Nanobody substitutions against a Tenebrionidae SH3 domain-binding glutamic acid-rich-like protein

Target sequence: MVVKVYISRTSGDMEIKSRQQAVLQILDSKKIIHEVIDIAEEDNKEQKEFMQKNATSIGATAMEPNPVHSLPPQIFNDGEYCGDYDEFEMANENKDLDRFLKLVPEEVEIHTSTAEMKISSNQQEEINDT

Starting nanobody (VHH) sequence: QVQLVESGGGLVQPGGSLRLSCAASGRTFIYHSMHWVRQPPGKGLEWVSGINSSGDLTVYADSVEGRFTIIRDNDKKMVYLQMTSLKTEDTAVYYCAKNHKYPNDGNPEIPSEGQGTQVTVSS

In silico complex, binder last:
Amino acid sequence: MVVKVYISRTSGDMEIKSRQQAVLQILDSKKIIHEVIDIAEEDNKEQKEFMQKNATSIGATAMEPNPVHSLPPQIFNDGEYCGDYDEFEMANENKDLDRFLKLVPEEVEIHTSTAEMKISSNQQEEINDT
Amino acid sequence: QVQLVESGGGLVQPGGSLRLSCAASGRTFIYHSMHWVRQPPGKGLEWVSGINSSGDLTVYADSVEGRFTIIRDNDKKMVYLQMTSLKTEDTAVYYCAKNHKYPNDGNPEIPSEGQGTQVTVSS
Repeated sequence: MVVKVYISRTSGDMEIKSRQQAVLQILDSKKIIHEVIDIAEEDNKEQKEFMQKNATSIGATAMEPNPVHSLPPQIFNDGEYCGDYDEFEMANENKDLDRFLKLVPEEVEIHTSTAEMKISSNQQEEINDT
Repeated sequence: QVQLVESGGGLVQPGGSLRLSCAASGRTFIYHSMHWVRQPPGKGLEWVSGINSSGDLTVYADSVEGRFTIIRDNDKKMVYLQMTSLKTEDTAVYYCAKNHKYPNDGNPEIPSEGQGTQVTVSS
């Protein structure tokens, strides 16, 4: 599972550039392994199309108040959509970024992630022995 | 597992008002866009409205713009749809959905969580 950040390095929109920088700086500072995909690169046309098809965020900038496609940056875990800058930043502020990035399951408490215990295994009702 | 519970539907006359509620569970509710979709009798799902995670951007289907208002309360994990000037064409089962594709990306995904709430607009 690899966190992927879709960006546009050639965007003329200062809000987009600032959002992209903030996401990447936070991921770097938290040492979260990630791949950066620049949708402005000609070799990345298929990746650009993937982002535009699969990102579902509602977002805008002053320069682009009614965008046709979800605006970069867009964050995925492999092929699974995580969210845009606003959603990323809110998860970071709530210290819940690992769950937002789908690095841990939504229903599992993150502070116990170092244990290999299966918290949901209690619900199996110990089928072998009662 | 059901993550969203809709309520607030009912029978109203044309021109009336209703407020629908969606109670969400799950820690990541506040990090996602939320949407209302509806299924009119004998028809497929129709996207109605969406709101971003912070609540500062809202979008509406043309058929409801100016009459419906989507609102969220992230502290209470609630989404609302305030409906006014209701028409018989608004009769449907209404569902709330997380991270739903809105109209420029094709058909809505089937809501996975709730039973929906019935709105009937009839004289």

The site on this SH3 domain-binding glutamic acid-rich-like protein has two main parts. A target loop presents Thr56 and Ile58, and several nanobody side chains gather around the isoleucine. A helical surface of the target mixes nonpolar Met90 and Ala91 with charged Glu87, Asp96, Arg99 and Glu106. Numbering is sequential along each chain, without an antibody scheme.

All structures and outcomes here are predictions from a structural model, plausible but not checked by experiment. Every substitution is in the nanobody. Each design is made from and compared with the current lead, the best design so far, which at first is the starting sequence.

Design 1. What does K101Q do to the starting nanobody? Result: It is predicted to be strongly deleterious. Lys101 rests against target Thr56, and with glutamine there the nanobody has no reliable placement on the target. Glutamine is shorter and uncharged, so either the reach or the charge of lysine may matter on this acidic protein.

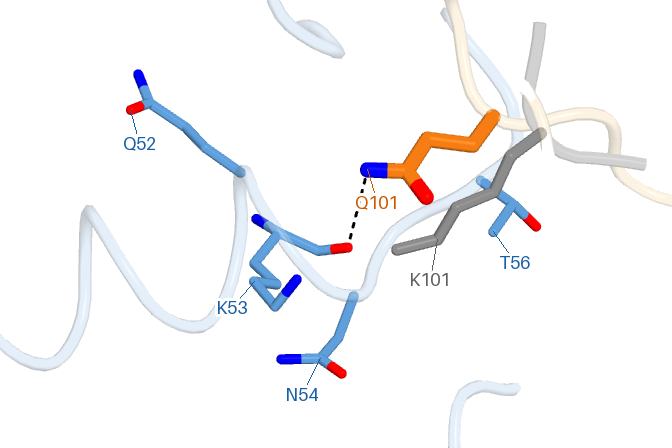
K101Q near target Lys53, Asn54 and Thr56, with the old side chain gray, the new one orange and target residues blue. Here and below, any dashes link polar atoms that lie close in one sampled model; the discussion ignores those that don't recur across predictions.

Design 2. How does L57M + K101N + N104D fare? Result: Computed binding goes down sharply. In the current lead, Leu57 lies against target Ile58 and Gly59, Lys101 meets target Thr56, and Asn104 hydrogen-bonds to the backbone of target Val68. The variant yields no convincing complex. Losing the lysine again is a plausible cause, but the three effects cannot be separated.

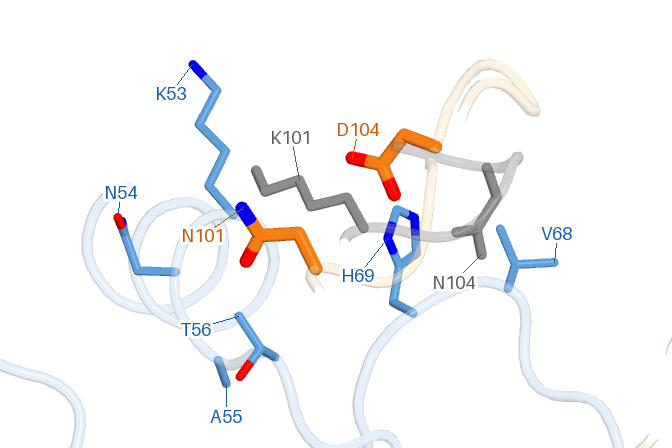
K101N and N104D, with target residues including Thr56, Val68 and His69.

Design 3. What follows from S53P? Result: The substitution is predicted to be beneficial, and this design becomes the current lead. Ser53 touches target Glu87, whereas Pro53 fits against target Asp86, Glu87 and Met90. The nanobody shifts, and its His35 leaves target Ile58. The proline ring probably offers the helix a broader nonpolar surface and may also stiffen its own loop.

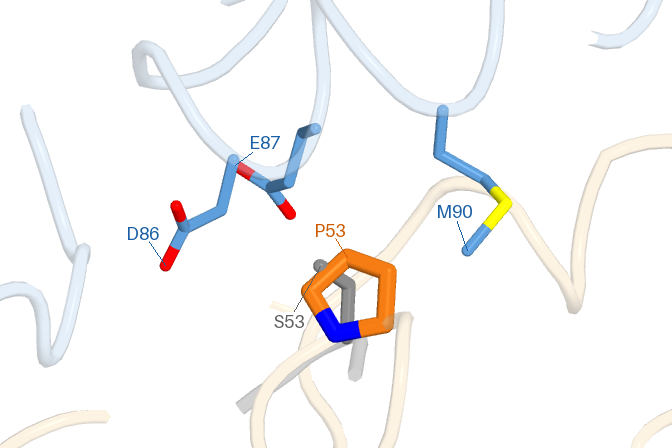
S53P beside target Asp86, Glu87 and Met90.

Design 4. With Pro53 in place, what is the effect of H32Y + S33D + S54T? Result: The combination is predicted to be very harmful. Beforehand, His32 contacts target Phe100, the Ser33 backbone hydrogen-bonds to target Glu87, and Ser54 grazes target Met90. Afterwards the model cannot place the nanobody with confidence. Aspartate close to a target glutamate suggests charge repulsion, although this design does not isolate it.

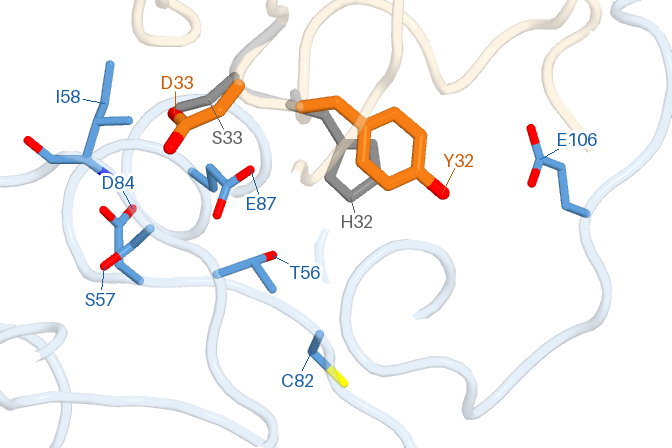
S33D and H32Y overlaid on the earlier pose, with target residues including Ile58, Asp84 and Glu87.

Design 5. How does G50D compare with the current lead? Result: Computed binding goes down by a wide margin. Gly50 only brushes target Ile58, and Asp50 finds no consistent partner. The nanobody moves, and its Leu57 loses contact with that isoleucine. A carboxylate is probably costly to accommodate so near a hydrophobic side chain.

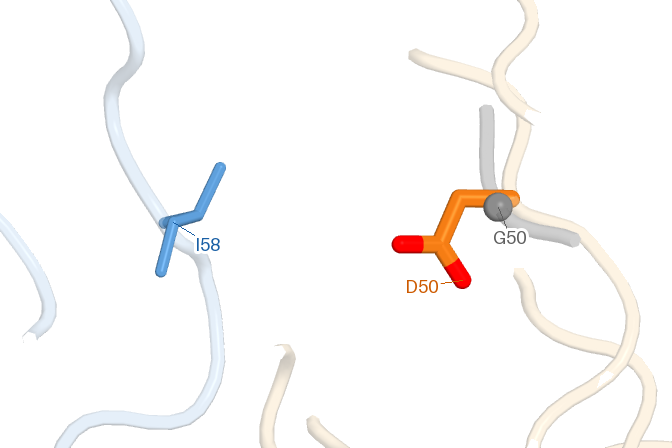
G50D with target Ile58.

Design 6. What happens with R27Y? Result: A strongly deleterious effect is predicted. Arg27 forms a salt bridge with target Asp96 and lies along target Arg99, despite their shared positive charge. With tyrosine, no dependable binding arrangement emerges. The salt bridge seems to outweigh the nearby repulsion, and a neutral ring cannot replace it.

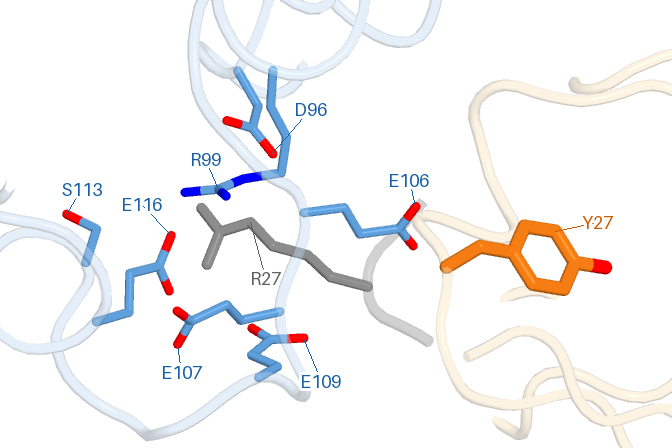
R27Y overlaid on the earlier pose, with target residues including Asp96, Arg99 and Glu106.

Design 7. What does V59F change? Result: It is predicted to be very harmful. Val59 sits against target Ile58, while the phenylalanine variant has no well-defined position on the target. Both side chains are hydrophobic, so size or shape is the likely problem: an aromatic ring may not fit where compact valine does.

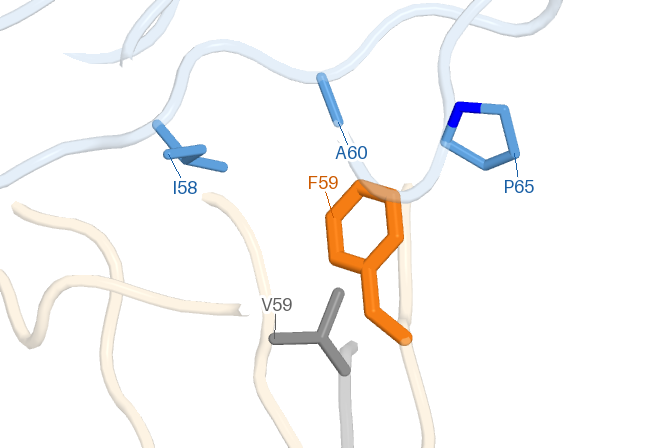
V59F near target Ile58, Ala60 and Pro65.

Design 8. Where does G50A rank? Result: It is predicted to be neutral and is not carried forward. The added methyl group turns a glancing contact with target Ile58 into closer packing, and the nanobody shifts. Set beside G50D, this suggests that the position accepts a small nonpolar group much more readily than a larger, charged one.

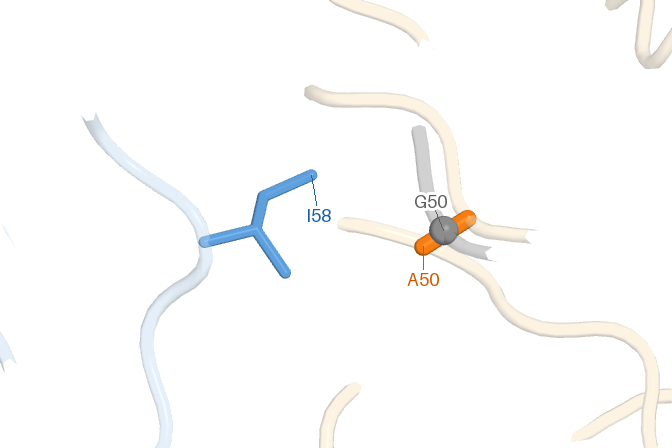
G50A with target Ile58.

Design 9. What is the outcome of S54L? Result: The substitution is predicted to be harmless but brings no gain, so the current lead stands. Leu54 settles against target Met90, which serine hardly reaches. However, the nanobody repositions, and its Arg27 no longer lies against target Arg99. The gain and loss may cancel.

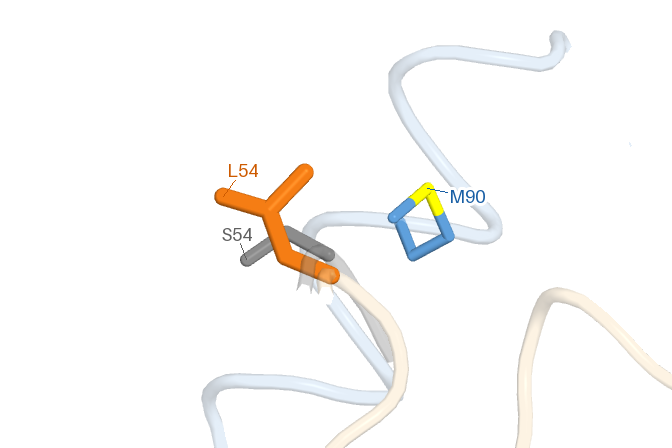
S54L with target Met90.

Design 10. How does N52R perform? Result: Computed binding goes down. Asn52 touches target Ile58 and hydrogen-bonds to target Asp86. Arg52 contacts both and makes a salt bridge with the aspartate. Elsewhere, nanobody Asn99 meets target Tyr81, and the backbone of nanobody His100 hydrogen-bonds to target Thr56. These contacts look favorable and do not explain the decline.

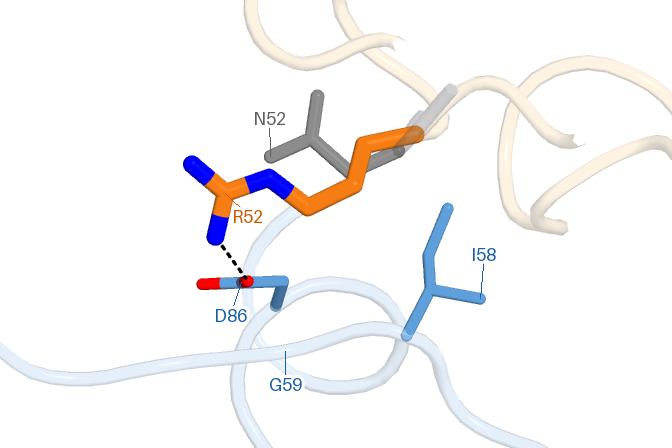
N52R beside target Ile58, Gly59 and Asp86.

Design 11. And N52M, at the same position? Result: It is predicted to be strongly deleterious. Methionine could in principle cover target Ile58, but it cannot reproduce the hydrogen bond from Asn52 to target Asp86, and the modelled complex becomes uncertain. Together, the two replacements suggest a preference for a compact hydrogen-bond donor.

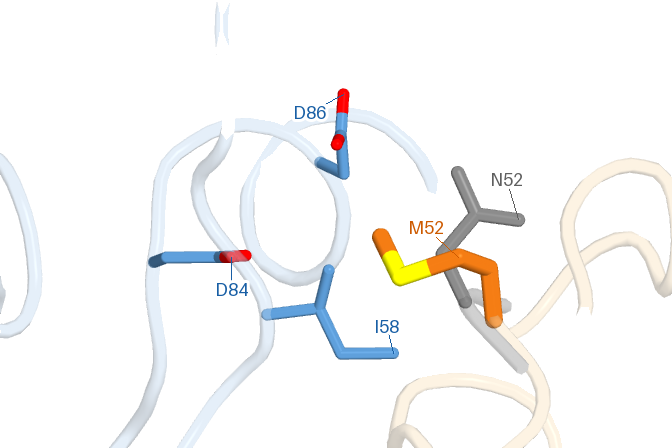
N52M near target Ile58, Asp84 and Asp86.

Design 12. What comes of I51F? Result: Computed binding goes down steeply. Both isoleucine and phenylalanine make only marginal contact with target Ile58, so direct contacts do not account for this. The nanobody does shift, perhaps because the larger ring disturbs its internal packing.

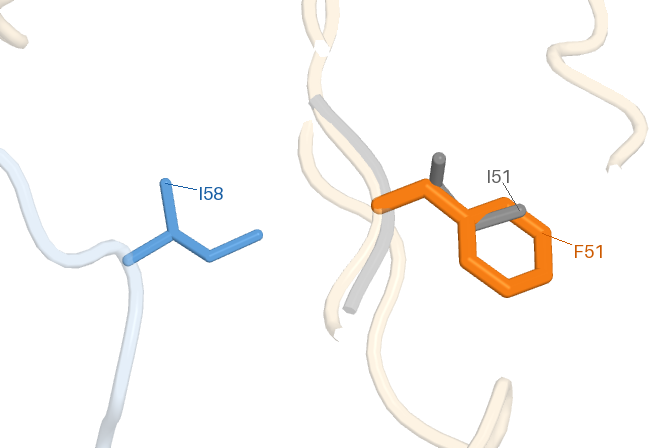
I51F with target Ile58, the earlier nanobody overlaid on the new pose.

Design 13. How does R27Y + I51L + K101N turn out? Result: The set is predicted to be very harmful. It replaces the arginine that pairs with target Asp96, the isoleucine that skims target Ile58 and the lysine that rests on target Thr56. No trustworthy placement remains. R27Y alone causes a large predicted loss, so little can be inferred about the other two.

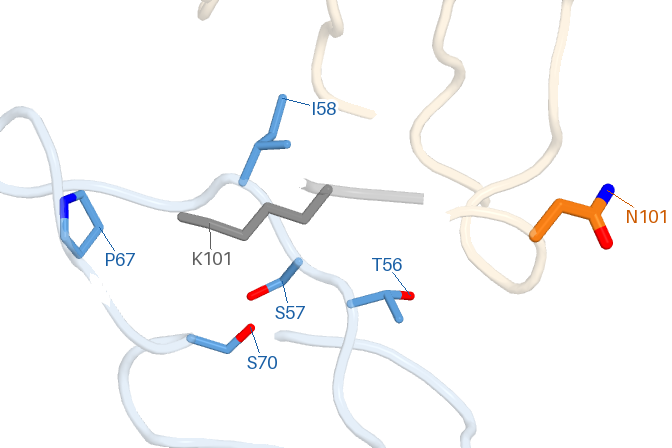
K101N overlaid on the earlier pose, with target residues including Thr56, Ser57 and Ile58.

Design 14. What is the effect of S33H + L57Y + P103D? Result: Computed binding goes up, and all three join Pro53 in the current lead. His33 keeps the backbone hydrogen bond that serine makes to target Glu87, adds a hydrogen bond to target Asp84, and nestles among target Ser57, Ile58, Asp84 and Glu87. Tyr57 retains leucine's contact with target Ile58 but not with target Gly59. Asp103 just reaches target Lys53, whereas Pro103 has no steady partner.

Elsewhere, the backbones of nanobody Arg27 and Thr28 gain hydrogen bonds to target Glu106. Nanobody Lys101 leaves target Thr56, so that contact may not be the whole reason K101Q fares poorly. Histidine, with a ring that can both pack and donate a hydrogen bond, seems well suited to the space between the target's loop and its acidic residues, but the credit belongs to the group.

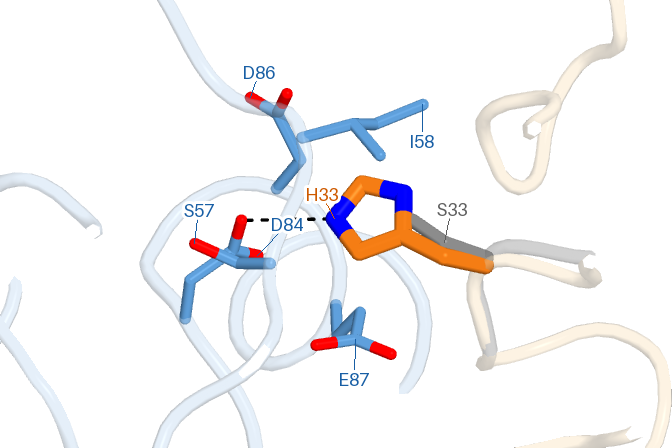
S33H among target Ser57, Ile58, Asp84, Asp86 and Glu87.

Design 15. What does Y31H do to the current lead? Result: It is predicted to be highly deleterious. Tyr31 lies across target Met90, Ala91, Asn94 and Asp96 and hydrogen-bonds to the aspartate. With histidine, the model finds no convincing way to seat the nanobody. The smaller, more polar ring probably cannot both cover this helical patch and reach the carboxylate.

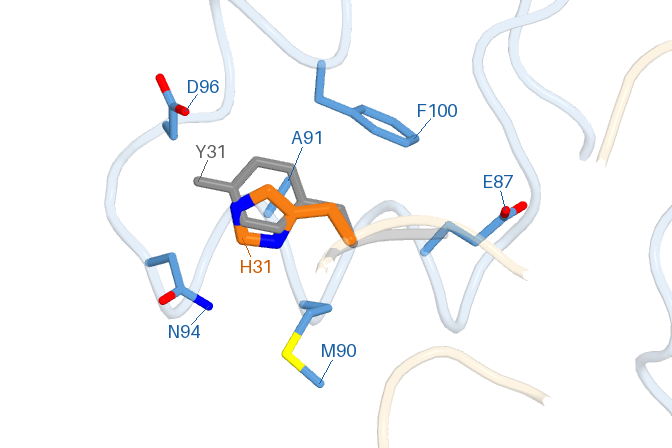
Y31H overlaid on the earlier pose, with target residues including Met90, Ala91, Asn94 and Asp96.

Design 16. How does H100V fare? Result: It is predicted to be helpful and is kept in the current lead. Like His100, Val100 rests against target Thr56, but it also hydrogen-bonds to that residue through its own backbone. Nanobody His35 gains packing against the same threonine, and nanobody Asn99 gains hydrogen bonds to the backbones of target Asn54 and Thr56. The smaller, branched side chain may let the two loops fit together more closely.

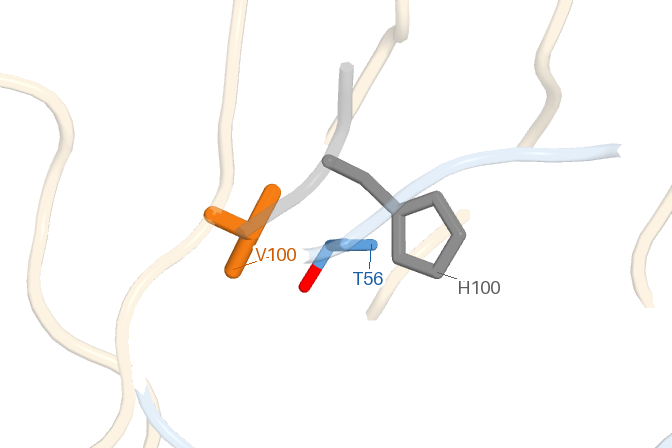
H100V with target Thr56.

Design 17. What happens with H35N? Result: Computed binding goes down greatly. His35 presses against target Thr56 and hydrogen-bonds to its backbone, whereas Asn35 merely grazes target Ile58. Nanobody His33 also loses its packing against target Asp84. A new salt bridge from nanobody Arg27 to target Glu107 and a hydrogen bond from nanobody Asn99 to target Thr56 do not compensate. Asparagine is probably too short to stand in for histidine here.

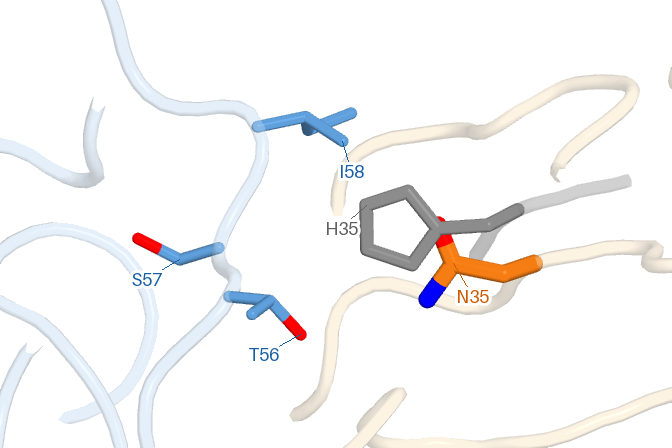
H35N near target Thr56, Ser57 and Ile58.

The best overall is design 16, which carries S33H + S53P + L57Y + H100V + P103D. Its predicted binding is far better than that of the starting nanobody, and its interface is modelled with confidence.

Final sequence: QVQLVESGGGLVQPGGSLRLSCAASGRTFIYHHMHWVRQPPGKGLEWVSGINPSGDYTVYADSVEGRFTIIRDNDKKMVYLQMTSLKTEDTAVYYCAKNVKYDNDGNPEIPSEGQGTQVTVSS

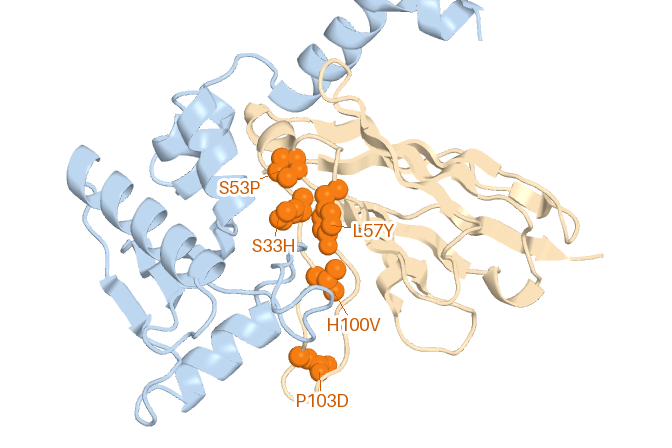
The whole final complex, with the target pale blue, the nanobody pale orange and side chains that differ from the start as orange spheres.

On the target's helical surface, the predictions favor a positive side chain at nanobody position 27, where arginine pairs with target Asp96 and, in the final complex, target Glu109. They favor tyrosine at 31, combining a broad ring with a hydrogen-bond donor, and proline at 53 against target Glu87 and Met90.

Around target Ile58, the predictions favor compact nanobody residues: glycine or alanine at 50, asparagine at 52 and valine at 59. Nanobody His33 links this region to target Asp84 and Glu87, though its benefit is seen only together with Tyr57 and Asp103. Target Thr56 is best held by nanobody His35, Asn99 and Val100, largely through hydrogen bonds involving backbone atoms. Lysine is preferred to glutamine at nanobody position 101, at least in the starting sequence.

The predictions argue against aspartate at nanobody position 50, phenylalanine at 51 or 59, long side chains at 52, smaller ones at 31 or 35, and loss of the charge at 27. Extra contact alone, as with Leu54 or Arg52 in the nanobody, does not ensure better computed binding. This target appears to favor side chains that fit the available space while preserving the polar contacts around them.